Target, the iron-sulfur cluster assembly accessory protein from Nitrospirota (possibly one domain of it): MDATTTYPVVLTGNAIKEVKRIMSDNKIAGGGLRIGVTGGGCAGFTYTLNFDNEVRSDDQTYEVEGIKVIIDMKSALYLHGTTVDYTSGLTGGGFRFINPQAKGSCGCGSSFTA
Starting design, an 88-residue minibinder: SDYEEMRKYLSEEQLREFRRMMEEFKEELGGDLERFERFFLDAAEARRNGVSARKAYIVLENELARVDISEKVRRAFLRKARAFIERL

The two are predicted to dock like this:
């Protein structure tokens, strides 16, 4: 079955490179990248990134250049259309979430208001 | 339970519609039934938080693509689910 679906979250080349680097540096074999949203951030919701081997029945999974991306169904409701980028900087860099549907974000860059 | 929490977001008429929809497809959804019941609760909450009906529908469609059901059943479920989501 070749059902064409739009990936809920897009990873840039920079994000992919950094995820692979982290997995290699920390010897994370066969694991996935869990991308999620939780409440309680300064703008109401917080983006999360975790390396996780566990896939539950309510997870969406897809592969991007060898990275298994895992997104729970609730998080997908908020994350669809979000781009994850990585920028390096003097303080060691960081992942950025670019969500054109978000109404605002806090200055920390890890929270948003839907 | 999920349907008790749905009362936070749904009128009694909408809740009745929700229950009818899930009952109609319960055999086809099988072990995934509770997962999709939770999806619709989460979708109702997300709609209140500003997530569009279109986004919620796309997420549902992607999740349903992973379920082993006939294309006829998939289309019938999506048609009813789309109508329900749009009224959230």
């Amino acid at each position: 079955m070749d059902a064409t679906t739009t990936y809920p979250v897009v990873l840039t080349g920079n994000a992919i490179k950094e995820v692979k680097r982290i997995m290699s540096d920390n010897k994370i074999a066969g694991g996935g990248l869990r991308i999620g949203v939780t409440g309680g951030g300064c703008a109401g919701f917080t983006y999360t990134l975790n390396f996780d081997n566990e896939v539950r029945s309510d997870d969406q999974t897809y592969e991007v250049e060898g990275i298994k991306v895992i997104i729970d169904m609730k998080s997908a409701l908020y994350l669809h259309g979000t781009t994850v980028d990585y920028t390096s900087g003097l303080t060691g860099g960081g992942f950025r979430f670019i969500n054109p549907q978000a109404k605002g974000s806090c200055g920390c860059g890890s929270s948003f208001t839907a | 339970s999920d349907y008790e929490e749905m009362r936070k977001y749904l009128s009694e008429e909408q809740l009745r519609e929700f229950r009818r929809m899930m009952e109609e497809f319960k055999e086809e959804l099988g072990g995934d039934l509770e997962r999709f019941e939770r999806f619709f609760l989460d979708a109702a909450e997300a709609r209140r938080n500003g997530v569009s009906a279109r986004k919620a529908y796309i997420v549902l469609e992607n999740e349903l693509a992973r379920v082993d059901i006939s294309e006829k059943v998939r289309r019938a479920f999506l048609r009813k689910a789309r109508a329900f989501i749009e009224r959230l």

Proteins of this family help deliver iron-sulfur clusters to other proteins. The site is centered on a target helix carrying Lys74, Ala76, Leu77 and Tyr78, with Met73 just before it and His80 just after. Around it lie Phe45, Gln60 and Lys103 on strands, and loop residues including Thr6, Ser57, Asp58, Asp59 and Gln101. The surface is mixed: Met73 and Leu77 are greasy, Lys74 is positive, and Asp58 and Asp59 are negative.

The binder meets this site with its helices 3 and 4 and the short loop between them. In the starting model, helix 3 placed Phe39, Ala43 and Ala46 over Leu77, while its Glu45 formed a salt bridge with the target's Lys74. Helix 4 contributed Lys55, Ile58, Val59, Asn62, Glu63 and Arg66.

All effects described here were computed from predicted structures and judged at the interface, not measured. Whether any of these designs really binds is unknown.

## Candidate 1: A43L and E45D

Both substitutions fell on helix 3 of the binder. Ala43 lay against the target's Leu77, and Glu45 held a salt bridge with Lys74. The calculation saw no real difference for the pair, so the starting design remained the best design so far. Leu43 still rested on Leu77, but Asp45 lost the salt bridge and only grazed Tyr78. Aspartate is shorter than glutamate, which may be why Lys74 was out of reach. The effects of the two changes can't be separated here.

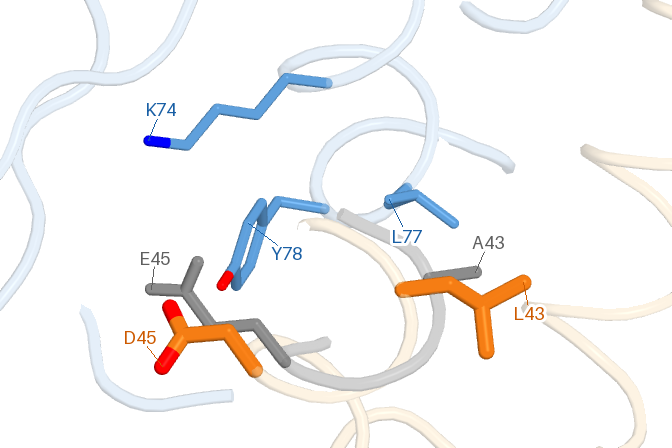
E45D and A43L, with old side chains in gray, new ones in orange and the target's Lys74, Leu77 and Tyr78 in blue. Throughout, dashed lines are the polar contacts of just the one model drawn; the text goes by what most predictions agree on, which may be fewer bonds.

## Candidate 2: D42H

Asp42, on helix 3, sat against the target's Lys74. Its replacement by histidine was favored by the calculation, and D42H was carried forward in the best design so far. His42 kept the contact with Lys74. Nearby, the binder's Arg38 gained a salt bridge with Asp58, while Arg35 and Glu63 lost some contacts. Giving up a negative charge beside a lysine would not normally be expected to help, so the contacts leave the gain only partly explained; the new salt bridge may contribute.

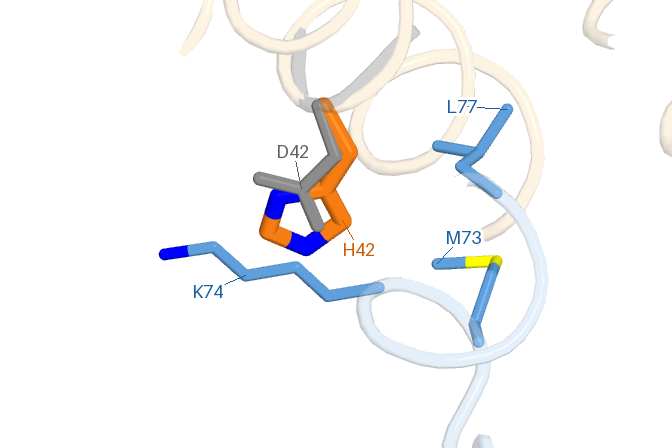
D42H beside the target's Met73, Lys74 and Leu77.

## Candidate 3: D32N

Asp32, near the start of helix 3, had no lasting contact with the target. D32N is expected to make no appreciable difference, and the best design so far was kept. Asn32 made no lasting contact either. Some neighbors shifted, with Arg35 and His42 now reaching Met73 as Glu63 left it. Removing a charge this far from the target probably matters little.

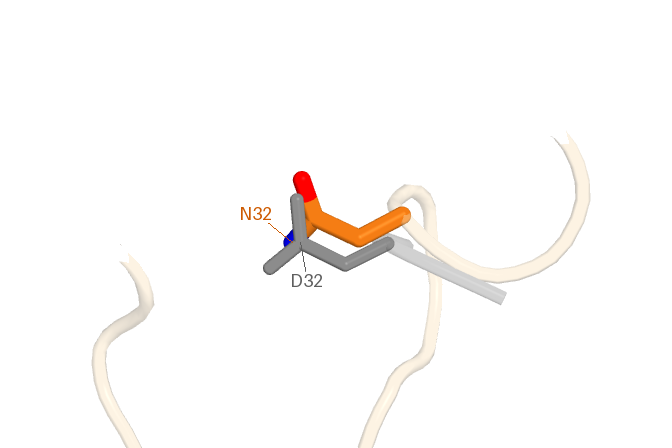
D32N, with no target residue close enough to be drawn.

## Candidate 4: I58L and E61R

Ile58, on helix 4, rested on the target's His80, whereas Glu61 had no steady partner. Together the substitutions came out level with the best design so far, which was left unchanged. Leu58 stayed on His80, and Arg61 brushed Met1 at the start of the target chain. Isoleucine and leucine are similar in size and equally greasy, which probably explains why His80 was still covered.

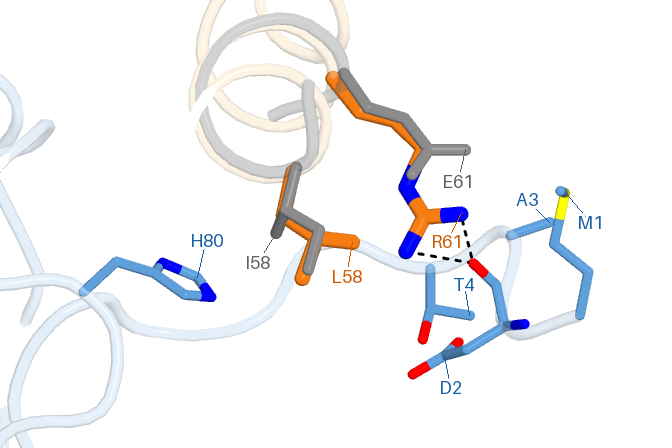
I58L and E61R near the target's Met1, Asp2, Ala3, Thr4 and His80.

## Candidate 5: E61R

Here the helix 4 change was made alone, again starting from a glutamate without a steady target contact. It is expected neither to help nor to hurt, and the design was not carried forward. Arg61 found no lasting partner on the target. Even a reversal of charge seems to count for little at a position this detached from the interface.

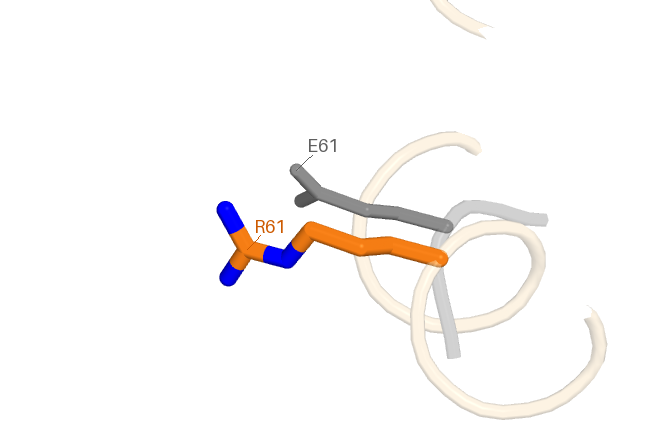
E61R, with no target residue close enough to be drawn.

## Candidate 6: R35G

Arg35, on helix 3, made light contact with the target's Ser57, Asp58 and Met73. Glycine in its place was disfavored by the calculation, and the best design so far stood. Gly35 kept only a faint touch on Met73, and the salt bridge between the binder's Arg38 and Asp58 disappeared as well. The likely cost is the loss of a long, positive side chain next to an acidic residue.

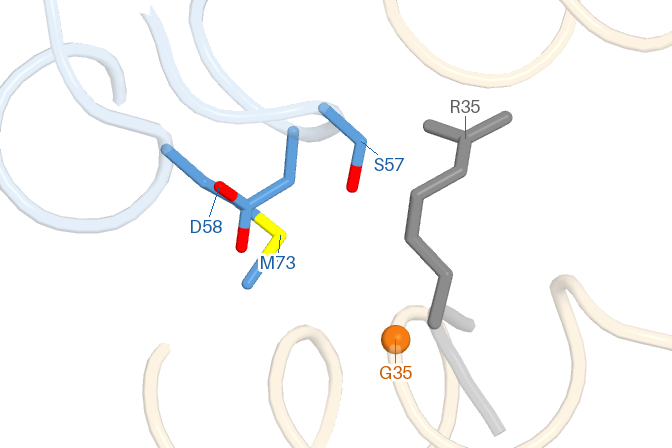
R35G beside the target's Ser57, Asp58 and Met73.

## Candidate 7: G50L and R66T

Gly50, in the loop between helices 3 and 4, grazed the target's Ala114. Arg66, on helix 4, lightly touched Gln60. The pair is expected to be a much weaker binder and was dropped. Leu50 had no steady contact, and Thr66 only skimmed Ser57. Threonine lacks arginine's charge and reach, which may matter near the target's acidic loop, but the loss can't be assigned to either substitution.

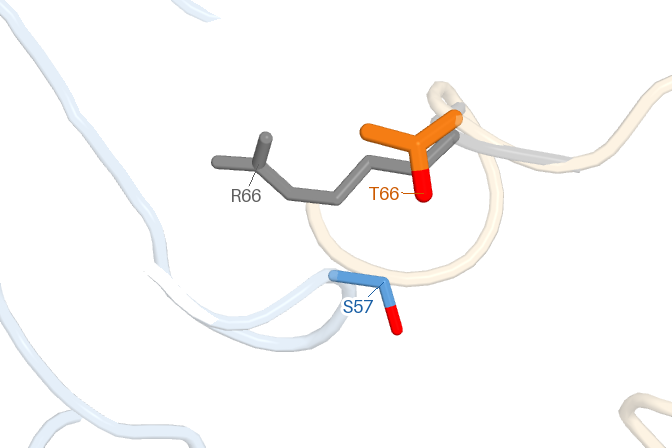
R66T near the target's Ser57, with the old binder laid onto the new pose.

## Candidate 8: A46P

Ala46, on helix 3, lay against both Leu77 and Tyr78 of the target. Proline here was strongly disfavored by the calculation, and the best design so far did not change. The model could not place Pro46 reliably against the target. Proline is a poor fit within a helix, so it probably disturbed the very segment that carries much of the interface.

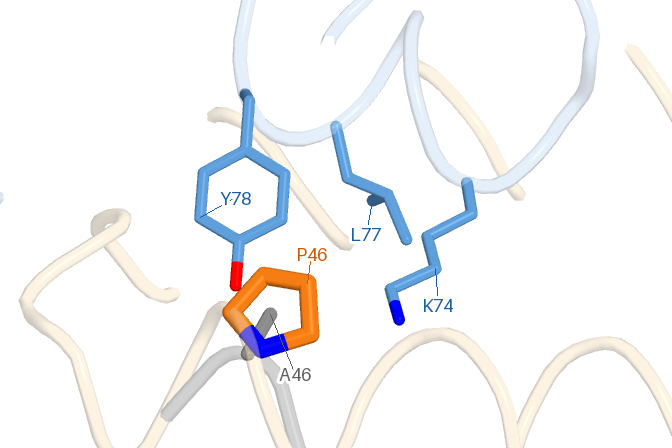
A46P beside the target's Lys74, Leu77 and Tyr78.

## Candidate 9: A46G and E63D

Ala46 again started out against Leu77 and Tyr78, while Glu63, on helix 4, rested on Met73. This combination is expected to hurt, so neither substitution was kept. Gly46 lost Leu77 and just met Tyr78, and Asp63 had only slight contact with Gln60 and Met73. Both new side chains are smaller and probably cover less of the target, though their shares of the loss are unknown.

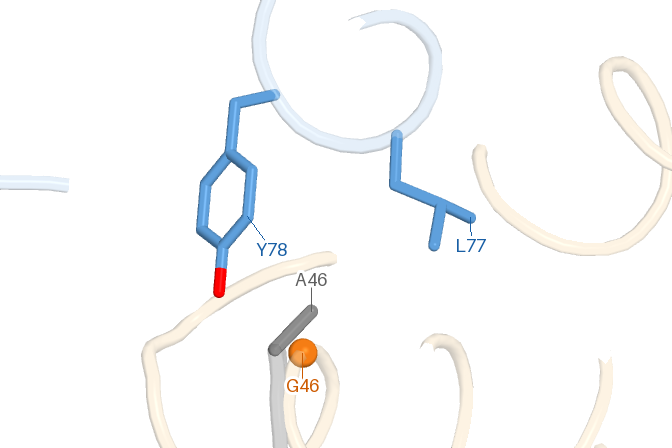
A46G beside the target's Leu77 and Tyr78.

## Candidate 10: E4R and A43L

Glu4, on helix 1, had no lasting contact with the target, and Ala43 touched Leu77 lightly. The pair is expected to be a stronger binder, and both substitutions joined D42H in the best design so far. Arg4 remained without a steady contact, while Leu43 settled more fully onto Leu77. His42 and Arg35 also reached Met73. A larger greasy side chain against Leu77 is a plausible source of the gain, but E4R was not tried alone and may have contributed.

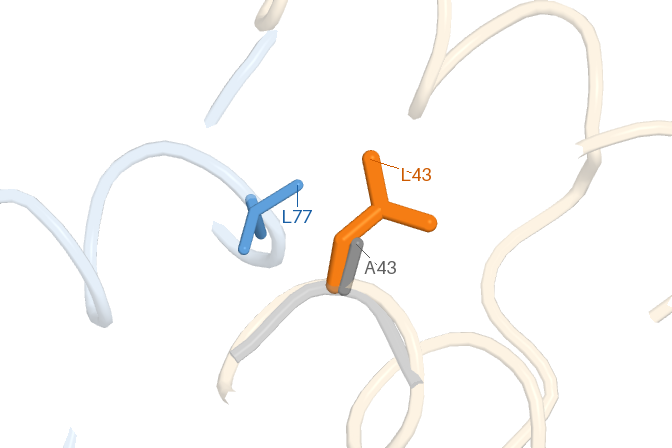
A43L beside the target's Leu77.

## Candidate 11: F39Y and G50L

Phe39, on helix 3, was lodged against the target's Met73 and Leu77, while Gly50 skimmed Lys103 and Ala114. The calculation weighed heavily against the pair, which was set aside. Neither Tyr39 nor Leu50 could be placed with confidence. Tyrosine would bring a polar hydroxyl into a greasy contact, a possible problem, but the two substitutions were not separated.

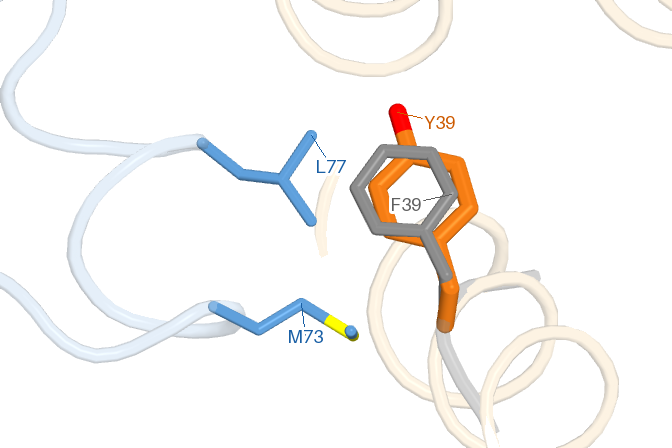
F39Y beside the target's Met73 and Leu77.

## Candidate 12: R35S

Arg35 now lay against Asp58 and Met73. Its substitution by serine is expected to give a weaker binder, so arginine was retained. Ser35 formed a hydrogen bond with Asp58 but lost Met73, even as Arg38, Lys55 and Glu63 picked up new contacts. A small neutral side chain probably can't replace arginine's charge and reach.

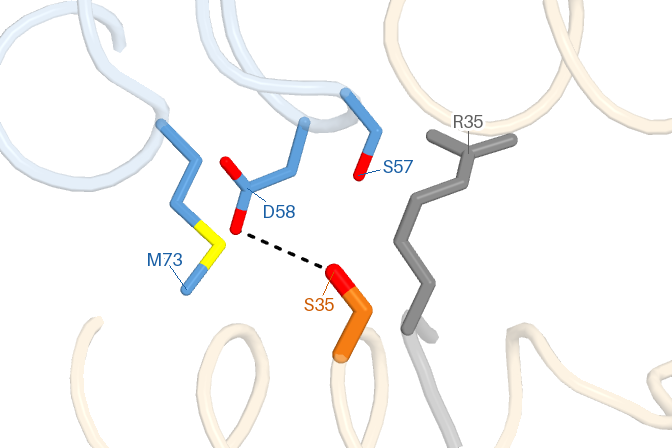
R35S beside the target's Ser57, Asp58 and Met73.

## Candidate 13: A56W

Ala56, on helix 4, made slight contact with the target's Leu77. Tryptophan was disfavored by the calculation, leaving the best design so far in place. Trp56 touched Leu77 no more firmly than alanine had. Meanwhile, His42 lost Met73, Ala46 lost Leu77, and Asn49 exchanged its hydrogen bond with Tyr78 for one to the backbone of Gly40. The bulky ring probably pushed its neighbors out of place.

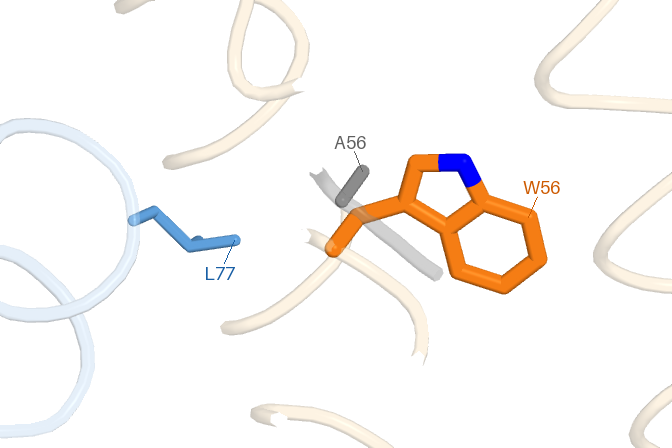
A56W beside the target's Leu77.

## Candidate 14: R35M and E45K

Arg35 sat against Asp58 and Met73, and Glu45 held its salt bridge with Lys74. Together the changes are expected to hurt, and neither was adopted. Met35 kept Met73 but lost Asp58, while Lys45 gave up the salt bridge for a glancing contact with Tyr78. Losing a positive charge near Asp58 and placing one near Lys74 both look unfavorable, though their separate effects are unknown.

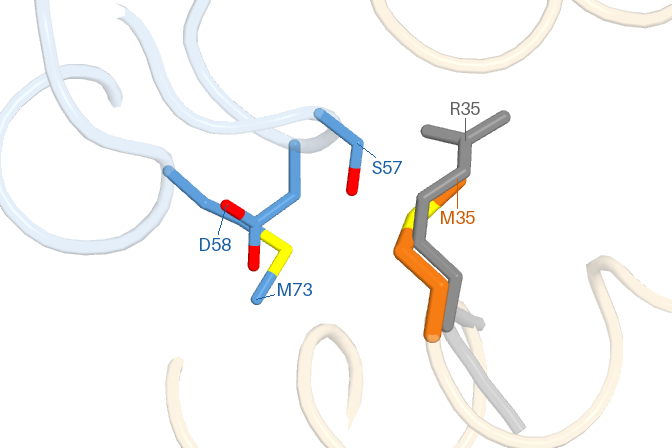
R35M beside the target's Ser57, Asp58 and Met73.

## Candidate 15: V51L and R66Y

Val51, in the loop between helices 3 and 4, rested on Tyr78. Arg66 hydrogen-bonded to the backbone of Ser57 and Asp59. The double change was strongly disfavored by the calculation and went no further. Leu51 moved to Leu77, and Tyr66 lay against Gln60 without the backbone hydrogen bonds. Their loss may be part of the cost, but V51L could be just as responsible.

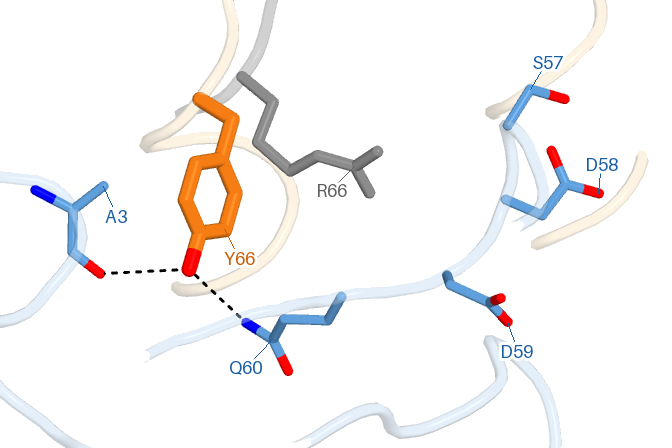
R66Y near the target's Ala3, Ser57, Asp58, Asp59 and Gln60.

## Candidate 16: V51F

Val51 was changed alone this time, again from a position against Tyr78. Phenylalanine is expected to make a much weaker binder, and valine was kept. Phe51 touched more of the target, meeting Leu77, Tyr78 and Gln101, but the whole modelled placement shifted. Asn49 lost Phe45 and its hydrogen bond with Tyr78, and Ala46 lost Leu77. The larger ring probably did not fit without displacing these contacts.

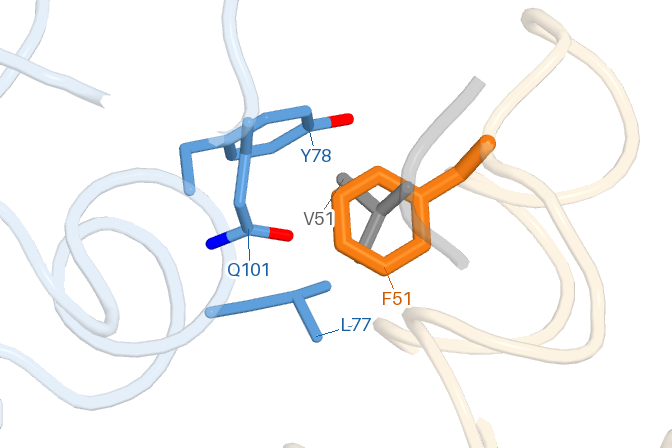
V51F beside the target's Leu77, Tyr78 and Gln101.

## The final design

The overall best was the design carrying E4R, D42H and A43L. The calculation strongly favored it over the starting design, and its predicted interface is a confident one.

Final design: SDYREMRKYLSEEQLREFRRMMEEFKEELGGDLERFERFFLHLAEARRNGVSARKAYIVLENELARVDISEKVRRAFLRKARAFIERL

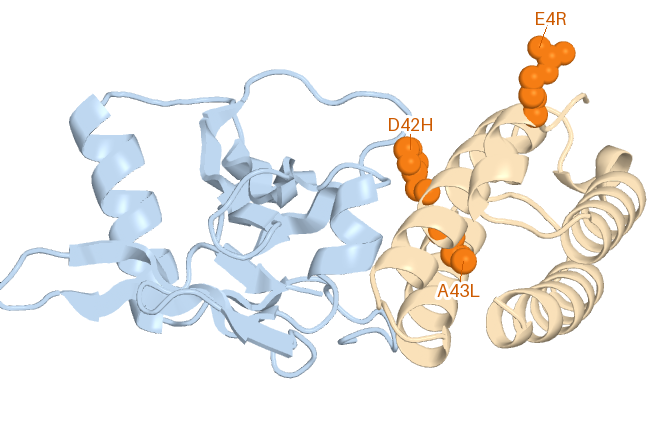
The whole final complex, with the target in pale blue, the binder in pale orange and the side chains changed from the start as orange spheres.

## What this target wants from a binder

The predictions favor a greasy center on helix 3. Phe39 covers Met73 and Leu77, Leu43 covers Leu77, and small Ala46 fits against Leu77 and Tyr78. Leucine at 43 looked useful beside E4R but neutral beside E45D, so its own value is uncertain. Proline at 46 is best avoided; glycine is doubtful, having been tried only with E63D.

Charge should match the target around that center. Arginine at 35 suits the area near Asp58: glycine and serine were both disfavored alone, as was methionine alongside E45K. Arg38 pairs with Asp58, and Glu45 with Lys74. Histidine at 42 was favored over aspartate, though charge alone does not explain why.

Valine at 51 appears to suit the tight loop, where phenylalanine was costly. On helix 4, Lys55 and Arg66 reach backbone groups on the target, and position 58 seems to accept either isoleucine or leucine against His80. Tryptophan at 56 is too disruptive. Changes at Gly50 and Arg66 appeared only in poor combinations, so leaving both alone is the cautious choice. Positions 32 and 61, away from the interface, offer little to gain or lose.